# A nanobody against a KTSC domain-containing protein

The surface we are looking at has three parts: one face of a helix, the strands beside it, and a short loop. It belongs to a KTSC domain-containing protein from Bacteroidota, and our binder, a nanobody, covers it mainly with CDR1 and CDR2. Nothing here has been tested at the bench; structures and changes in binding are all computed.

Here is the target: MIKHLHIIFFLFLAACNSGGSNPENADRISCGHIPENFSSYHEAISVIEKSDFKYSDDVNTTRSSWIRGARFYSCSGNEGYFIIETDNGIYIHKNMPVHVWNAFKTADSFGRFYNAYIKNNYQLLLN

And here is the starting nanobody: QVQLQESGGGLVQAGGSLRLSCAASGNTFSLYTMGWYRQAPGKEREFVAAIGRLFGTKYADSVKGRFTISRDNAKNTVYLQMNSLKPEDTAVYYCASGRGRYWGQGTQVTVSS

The predicted pose of the binder on its target:
Amino acid sequence: MIKHLHIIFFLFLAACNSGGSNPENADRISCGHIPENFSSYHEAISVIEKSDFKYSDDVNTTRSSWIRGARFYSCSGNEGYFIIETDNGIYIHKNMPVHVWNAFKTADSFGRFYNAYIKNNYQLLLN
Amino acid sequence: QVQLQESGGGLVQAGGSLRLSCAASGNTFSLYTMGWYRQAPGKEREFVAAIGRLFGTKYADSVKGRFTISRDNAKNTVYLQMNSLKPEDTAVYYCASGRGRYWGQGTQVTVSS
């Protein structure tokens, strides 16, 4: 009885001290804990890049003269964050449907598609 | 809005190295694509290198393999590491943001033979 209690106590301490918690993993934000609102676009992009999304995707933009890169991040698989970087800077959109992302990836022109269908839609509103 | 200040220029022998720094002020630095341009006397300002927040770098053909652009968003600073310098690299080097929407004052780089 008492030996099992001491073993259990020691195992609890060992589990707590040597638990699978990695400081790097402890800094990552999982789905369900991603903030709904942000006070700046810089904060939003930083948080999204630190988050572990269930679904993430990118596209090769080397054929574009203006678009430097784009990524899509989703928890639900139905809509998500869209991050696009251009020669001017980086922009983030919220609640973009996955079908818009799939169409963007196969567009003849990433820049024309973005300007026509994304730029003025799916706005990330700041708090 | 954004103010840019270059430093690190100077006189260096051919084959040598210099590291330029560009300190930015303003609360949206990390959102801009940053770049370096240069202008030699009597010539037009030319593109040298650019770096985005997340998606890579771009270099002029004349500097590929010798120059490296990098950024530290926590310090609001962009760097240009210039190696294997040639007399032809002699110019005033300018830091710029957003396709040159904002410019620094420039820093002189002189490469002697």
């Amino acid at each position: 009885m008492i030996k099992h209690l001491h073993i259990i106590f020691f195992l609890f301490l060992a589990a707590c001290n040597s638990g699978g918690s990695n400081p790097e993993n402890a800094d990552r934000i999982s789905c369900g804990h991603i903030p709904e609102n942000f006070s700046s676009y810089h904060e939003a992009i930083s948080v999204i890049e630190k988050s572990d999304f269930k679904y993430s995707d990118d596209v090769n933009t080397t054929r574009s003269s203006w678009i430097r890169g784009a990524r899509f991040y989703s928890c639900s698989g139905n809509e998500g964050y869209f991050i696009i970087e251009t020669d001017n800077g980086i922009y983030i959109h919220k609640n973009m449907p996955v079908h818009v992302w799939n169409a963007f990836k196969t567009a003849d022109s990433f820049g024309r598609f973005y300007n026509a269908y994304i730029k003025n839609n799916y706005q990330l509103l700041l708090n | 809005q954004v103010q840019l200040q270059e430093s690190g220029g100077g006189l260096v022998q051919a084959g040598g190295s210099l590291r330029l720094s560009c300190a930015a002020s303003g609360n949206t630095f990390s959102l801009y694509t940053m770049g370096w341009y240069r202008q030699a006397p009597g010539k037009e300002r030319e593109f040298v290198a650019a770096i985005g927040r997340l998606f890579g770098t771009k270099y002029a053909d004349s500097v590929k393999g010798r120059f490296t652009i990098s950024r530290d968003n926590a310090k609001n600073t962009v760097y240009l590491q210039m190696n294997s310098l040639k007399p032809e690299d002699t110019a005033v080097y300018y830091c710029a943001s957003g396709r040159g929407r904002y410019w620094g004052q420039g820093t002189q780089v002189t490469v002697s033979s």

Numbering runs sequentially along each chain, with no antibody scheme. Substitutions are always in the binder, and each trial is compared with the baseline, the best design so far.

## The helix and neighboring strands

Trial 1 combines G26->Y in CDR1 with L54->Y in CDR2, and predicted affinity is higher. G26 has no lasting contact, whereas Y26 rests against the target's H42 and hydrogen-bonds to its backbone. Y54 keeps leucine's contacts with target E49, E85 and I90, adding a hydrogen bond to E49 and packing against R71. Either tyrosine could be responsible, and both enter the baseline.

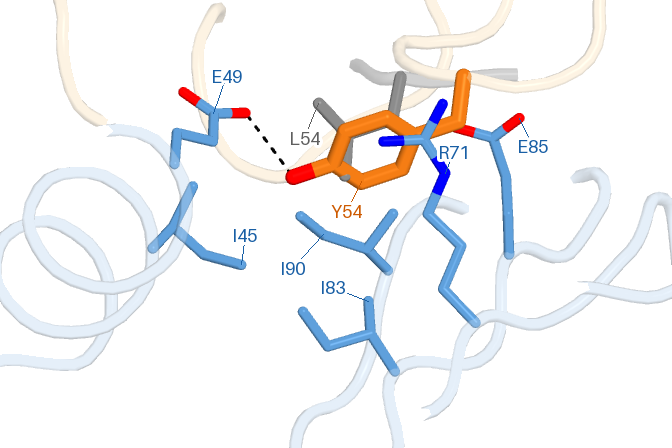
L54->Y beside target E49, R71 and I90, with the old side chain gray, the new one orange and target residues blue. Dashes in these pictures mark polar contacts in a single prediction; the description keeps to bonds found in a majority of the models.

Trial 2, G52->F in CDR2, is predicted to bind better. Glycine only grazes the target's R68 and E85, while the ring lies against both, probably filling spare room. That seems to outweigh losses elsewhere, including the salt bridge from binder K58 to target D87. We keep F52.

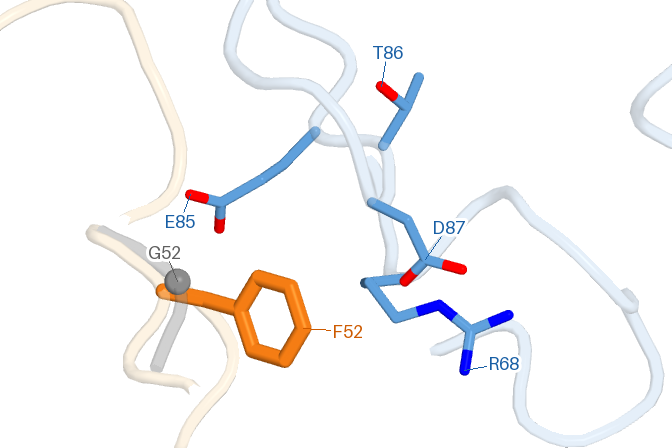
G52->F with target R68, E85, T86 and D87.

Next door, trial 3 makes R53->L and ranks far worse. In the baseline, this arginine lies along target I45 and I90 and forms a salt bridge with E49. Leucine offers the hydrocarbon without the charge or reach, a plausible reason why the variant cannot be placed reliably.

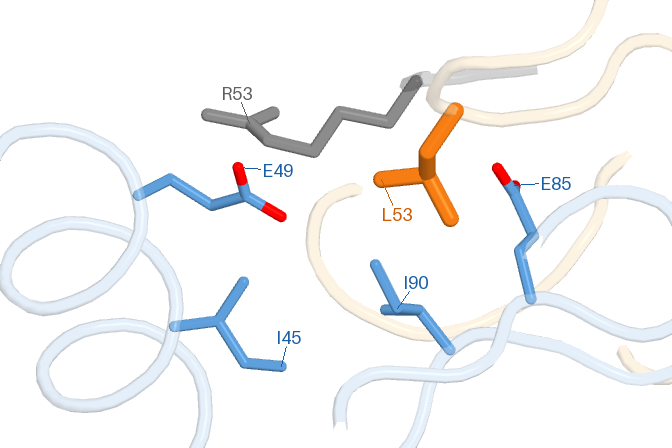
R53->L with target I45, E49, E85 and I90.

With N27->R in CDR1 and F55->H in CDR2, trial 4 has much lower predicted affinity. N27 hydrogen-bonds to target H42, and F55 covers the strand from R68 to R71, along with E85. The variant's placement is uncertain, and we cannot separate the two substitutions.

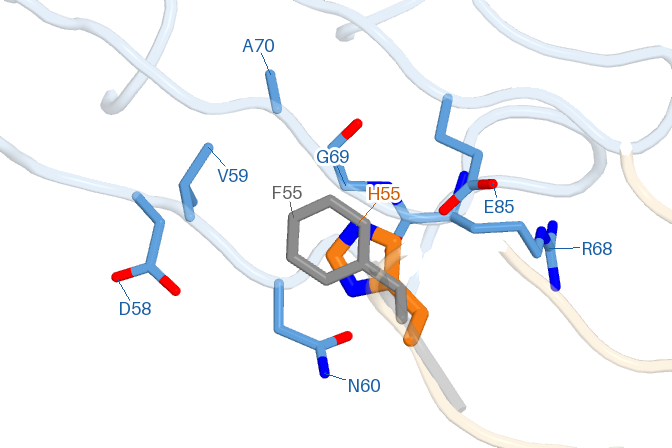
F55->H near target R68, G69, A70 and E85, with the variant overlaid on the earlier pose.

Trial 5 changes that position alone, F55->R, and is predicted to bind far worse. No dependable complex emerges. A flat ring probably suits the exposed surface at target G69 and A70 better than a flexible cation, especially with R68 and R71 on either side.

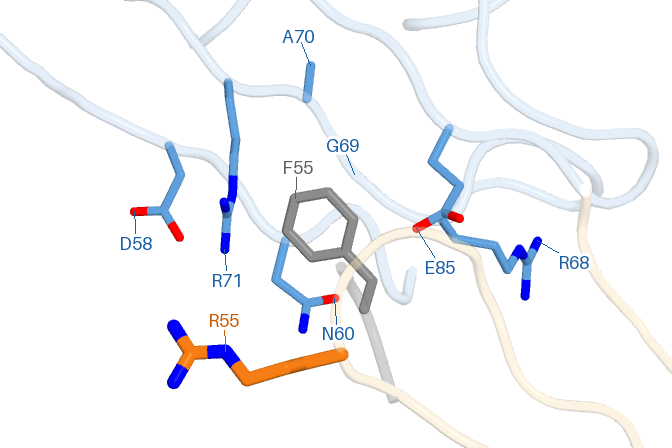
F55->R near target R68 through R71, with the variant overlaid on the earlier pose.

Trial 6 pairs L31->R in CDR1 with I51->V in CDR2, and it ranks better. Arginine gives up leucine's contact with target H42, keeps the Y41 packing and the backbone pairing with I90, and adds a hydrogen bond to I90's backbone. Neither residue at 51 engages the target steadily. Around them, binder S30 replaces N27 in bonding to H42, and K58 regains its salt bridge. The credit is unresolved, and both substitutions carry forward.

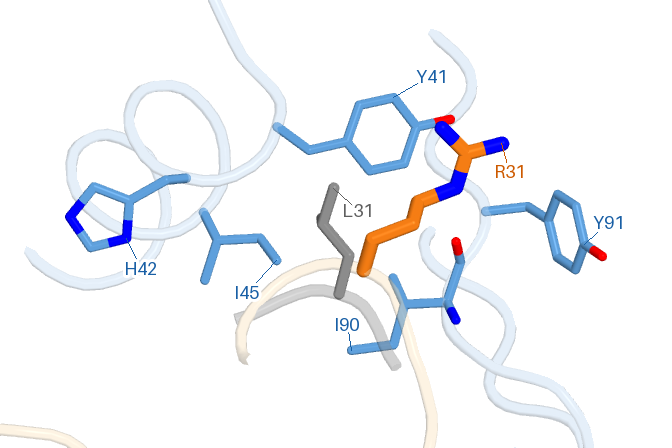
L31->R with target Y41, H42, I45 and I90.

## The strands and the loop

In trial 7, F55->L, predicted affinity is far lower. The binder loses its well-defined position even though leucine is hydrophobic too. This suggests that the target's R68 to R71 stretch needs the ring's breadth and shape.

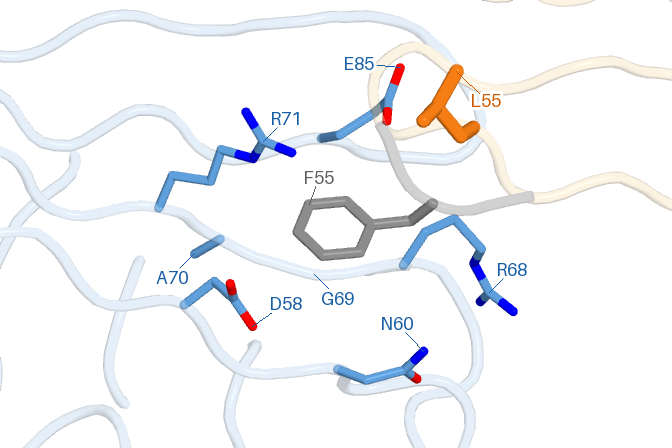
F55->L near target R68 through R71, with the variant overlaid on the earlier pose.

Trial 8 brings K58->Y, in CDR2, and ranks much worse. Tyrosine cannot reproduce lysine's salt bridge to target D87, and the complex becomes uncertain. But remember that trial 2 improved while losing that bridge, so the ring's bulk may matter as well.

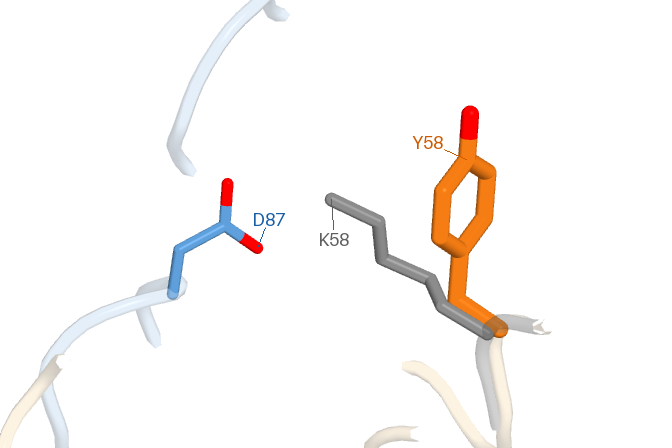
K58->Y near target D87, with the variant overlaid on the earlier pose.

Trial 9 repeats R53->L on the current baseline, and the design is predicted to bind far worse. Again there is no trustworthy placement. The substitutions at 31 and 51 apparently do not make up for losing arginine's pairing with target E49.

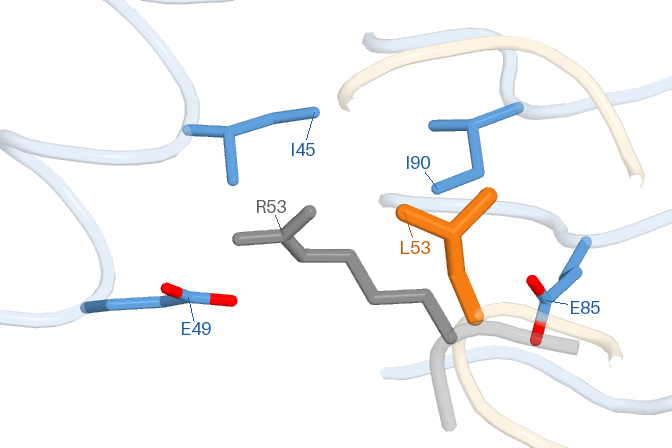
R53->L near target I45, E49 and I90, with the variant overlaid on the earlier pose.

For trial 10, Y54->Q, predicted affinity is much lower. Glutamine preserves tyrosine's hydrogen bond to target E49 and adds one to R71, but no longer packs against R71. Elsewhere, binder K58 ends up near the target's like-charged R68, and R31 loses its added bond to I90. A new hydrogen bond seems a poor exchange for the ring.

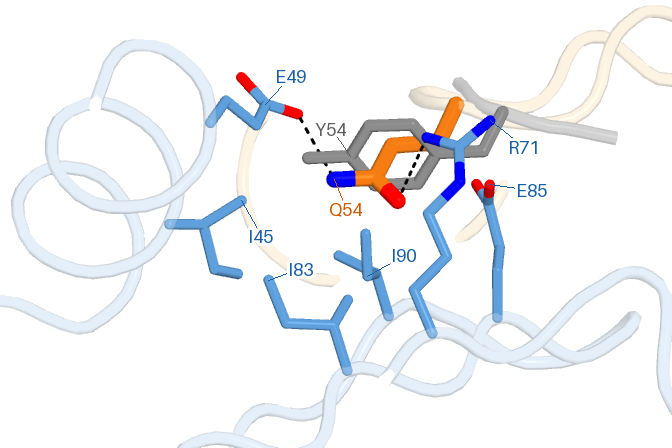
Y54->Q with target E49, R71, E85 and I90.

Trial 11, Y32->F in CDR1 together with F52->T, ranks far worse. Y32 only brushes target N88 and G89, while F52 leans on R68 and E85. Losing that ring is a reasonable suspect, but with paired changes and an unreliable structure we cannot assign the cause.

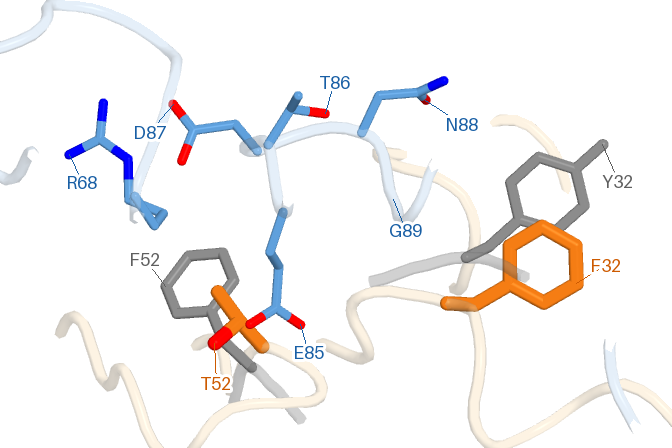
F52->T and Y32->F near target R68, E85, N88 and G89, with the variant overlaid on the earlier pose.

## Where CDR1 and CDR2 meet the target

S30->N in CDR1 and F52->G make up trial 12, which is predicted to bind much worse. Serine sits against target H42 and hydrogen-bonds to it; the variant's contacts cannot be read with confidence. Removing F52 undoes trial 2, but earlier designs form a complex with glycine there, so asparagine may contribute.

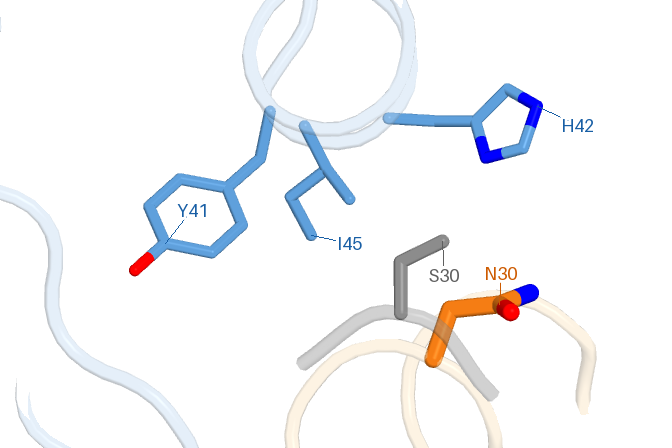
S30->N with target Y41, H42 and I45.

Trial 13 combines R31->L and R53->W, and predicted affinity is far lower. The binder finds no convincing position. These changes remove the arginine that bonds to target I90's backbone and the one that pairs with E49. Earlier baselines tolerate L31, which points toward W53 without isolating it.

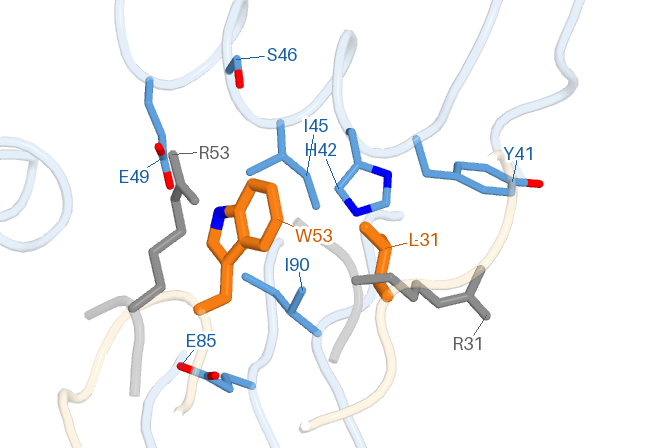
R31->L and R53->W with target Y41, I45, E49 and I90.

Trial 14, Y54->S with F55->W, ranks much worse. Serine hydrogen-bonds to target R71 but gives up tyrosine's packing and its bond to E49. Tryptophan covers phenylalanine's patch and reaches D58, yet the backbone bond from position 55 to E85 disappears. Either change could account for the result.

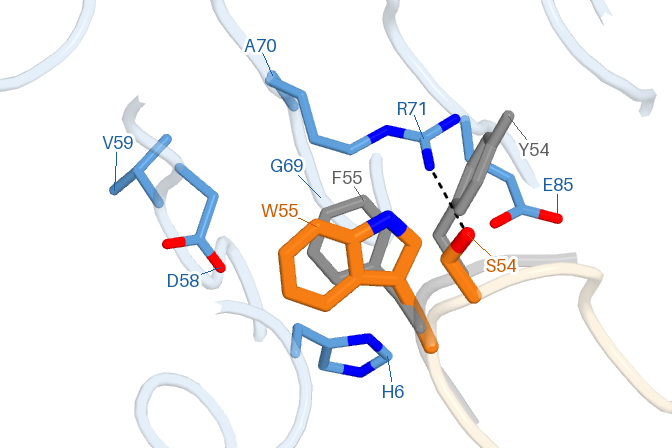
F55->W and Y54->S with target D58, G69, A70, R71 and E85.

With Y32->N alone, trial 15 is predicted to bind worse, by a smaller margin. Both residues merely skim target N88 and G89, and binder T33 even gains contact with N88. The contacts do not explain this one; perhaps the ring helps shape CDR1.

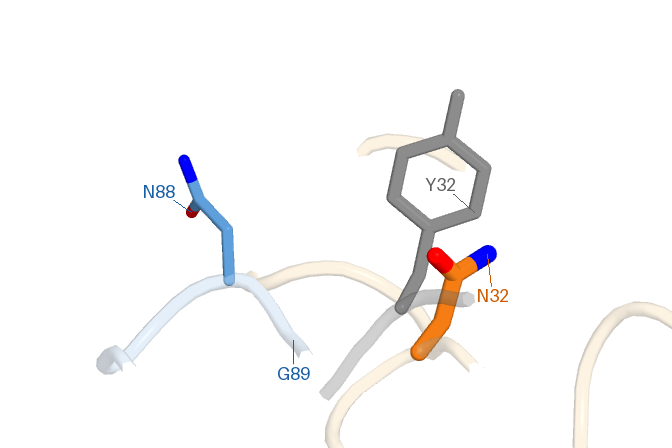
Y32->N with target N88 and G89.

Trial 16 joins F55->H to G98->E in CDR3, and it ranks far worse, with no secure placement. Histidine puts a smaller, more polar ring where F55 covers the strand. Glutamate replaces a glycine that hardly meets target N88, possibly bringing negative charge near D87. Their effects remain entangled.

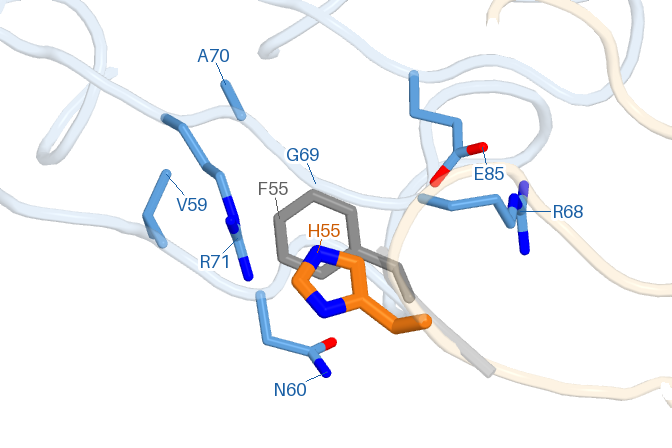
F55->H near target R68 through R71 and E85, with the variant overlaid on the earlier pose.

In trial 17, Y32->H and R53->K, predicted affinity is much lower. Lysine keeps the positive charge but may not match arginine's fit across target I45, I90 and E49. Histidine also alters the position beside N88 that proved sensitive in trial 15. The complex is too uncertain to tell which matters.

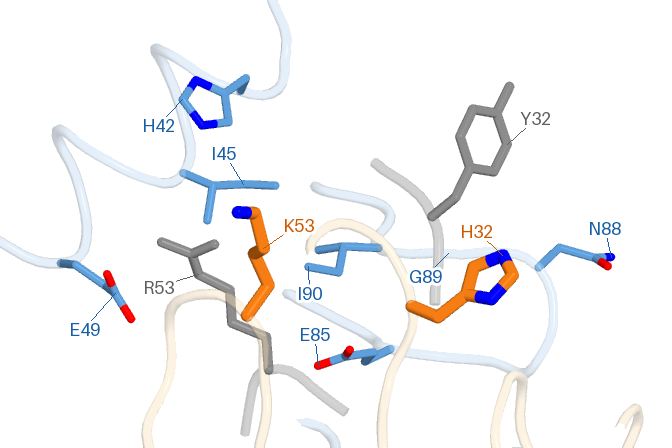
R53->K and Y32->H with target I45, E49, N88 and I90.

## What this surface asks for

The best design is the baseline from trial 6, carrying G26->Y, L31->R, I51->V, G52->F and L54->Y. It ranks far better than the start, with a confidently modelled interface.

Its sequence is: QVQLQESGGGLVQAGGSLRLSCAASYNTFSRYTMGWYRQAPGKEREFVAAVFRYFGTKYADSVKGRFTISRDNAKNTVYLQMNSLKPEDTAVYYCASGRGRYWGQGTQVTVSS

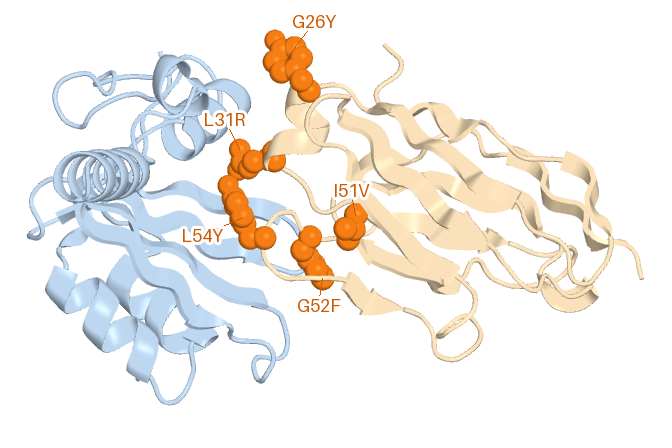
The final complex, with the target pale blue, the binder pale orange and side chains that differ from the start as orange spheres.

The predictions favor an aromatic CDR2: F52 against the target's R68 and E85, Y54 between E49, R71 and I90, and F55 over G69 and A70. They also favor R53, long enough to lie along target I45 and I90 and charged to meet E49, and K58 opposite D87. Throughout this arrangement, the backbone of binder residues 53 to 55 holds target E85.

In CDR1, the favored design sets Y26 and S30 against target H42 and R31 against Y41 and I90, although none is tested alone. Binder T33 and R99, never varied, hold the target's D87 and N88 loop.

The predictions argue against leucine at binder position 53, glutamine at 54, leucine or arginine at 55, and tyrosine at 58. They also favor leaving Y32 in place, light as its contact is. This surface seems to want broad rings fitted closely to its strands, with positive side chains reaching the acidic residues around them.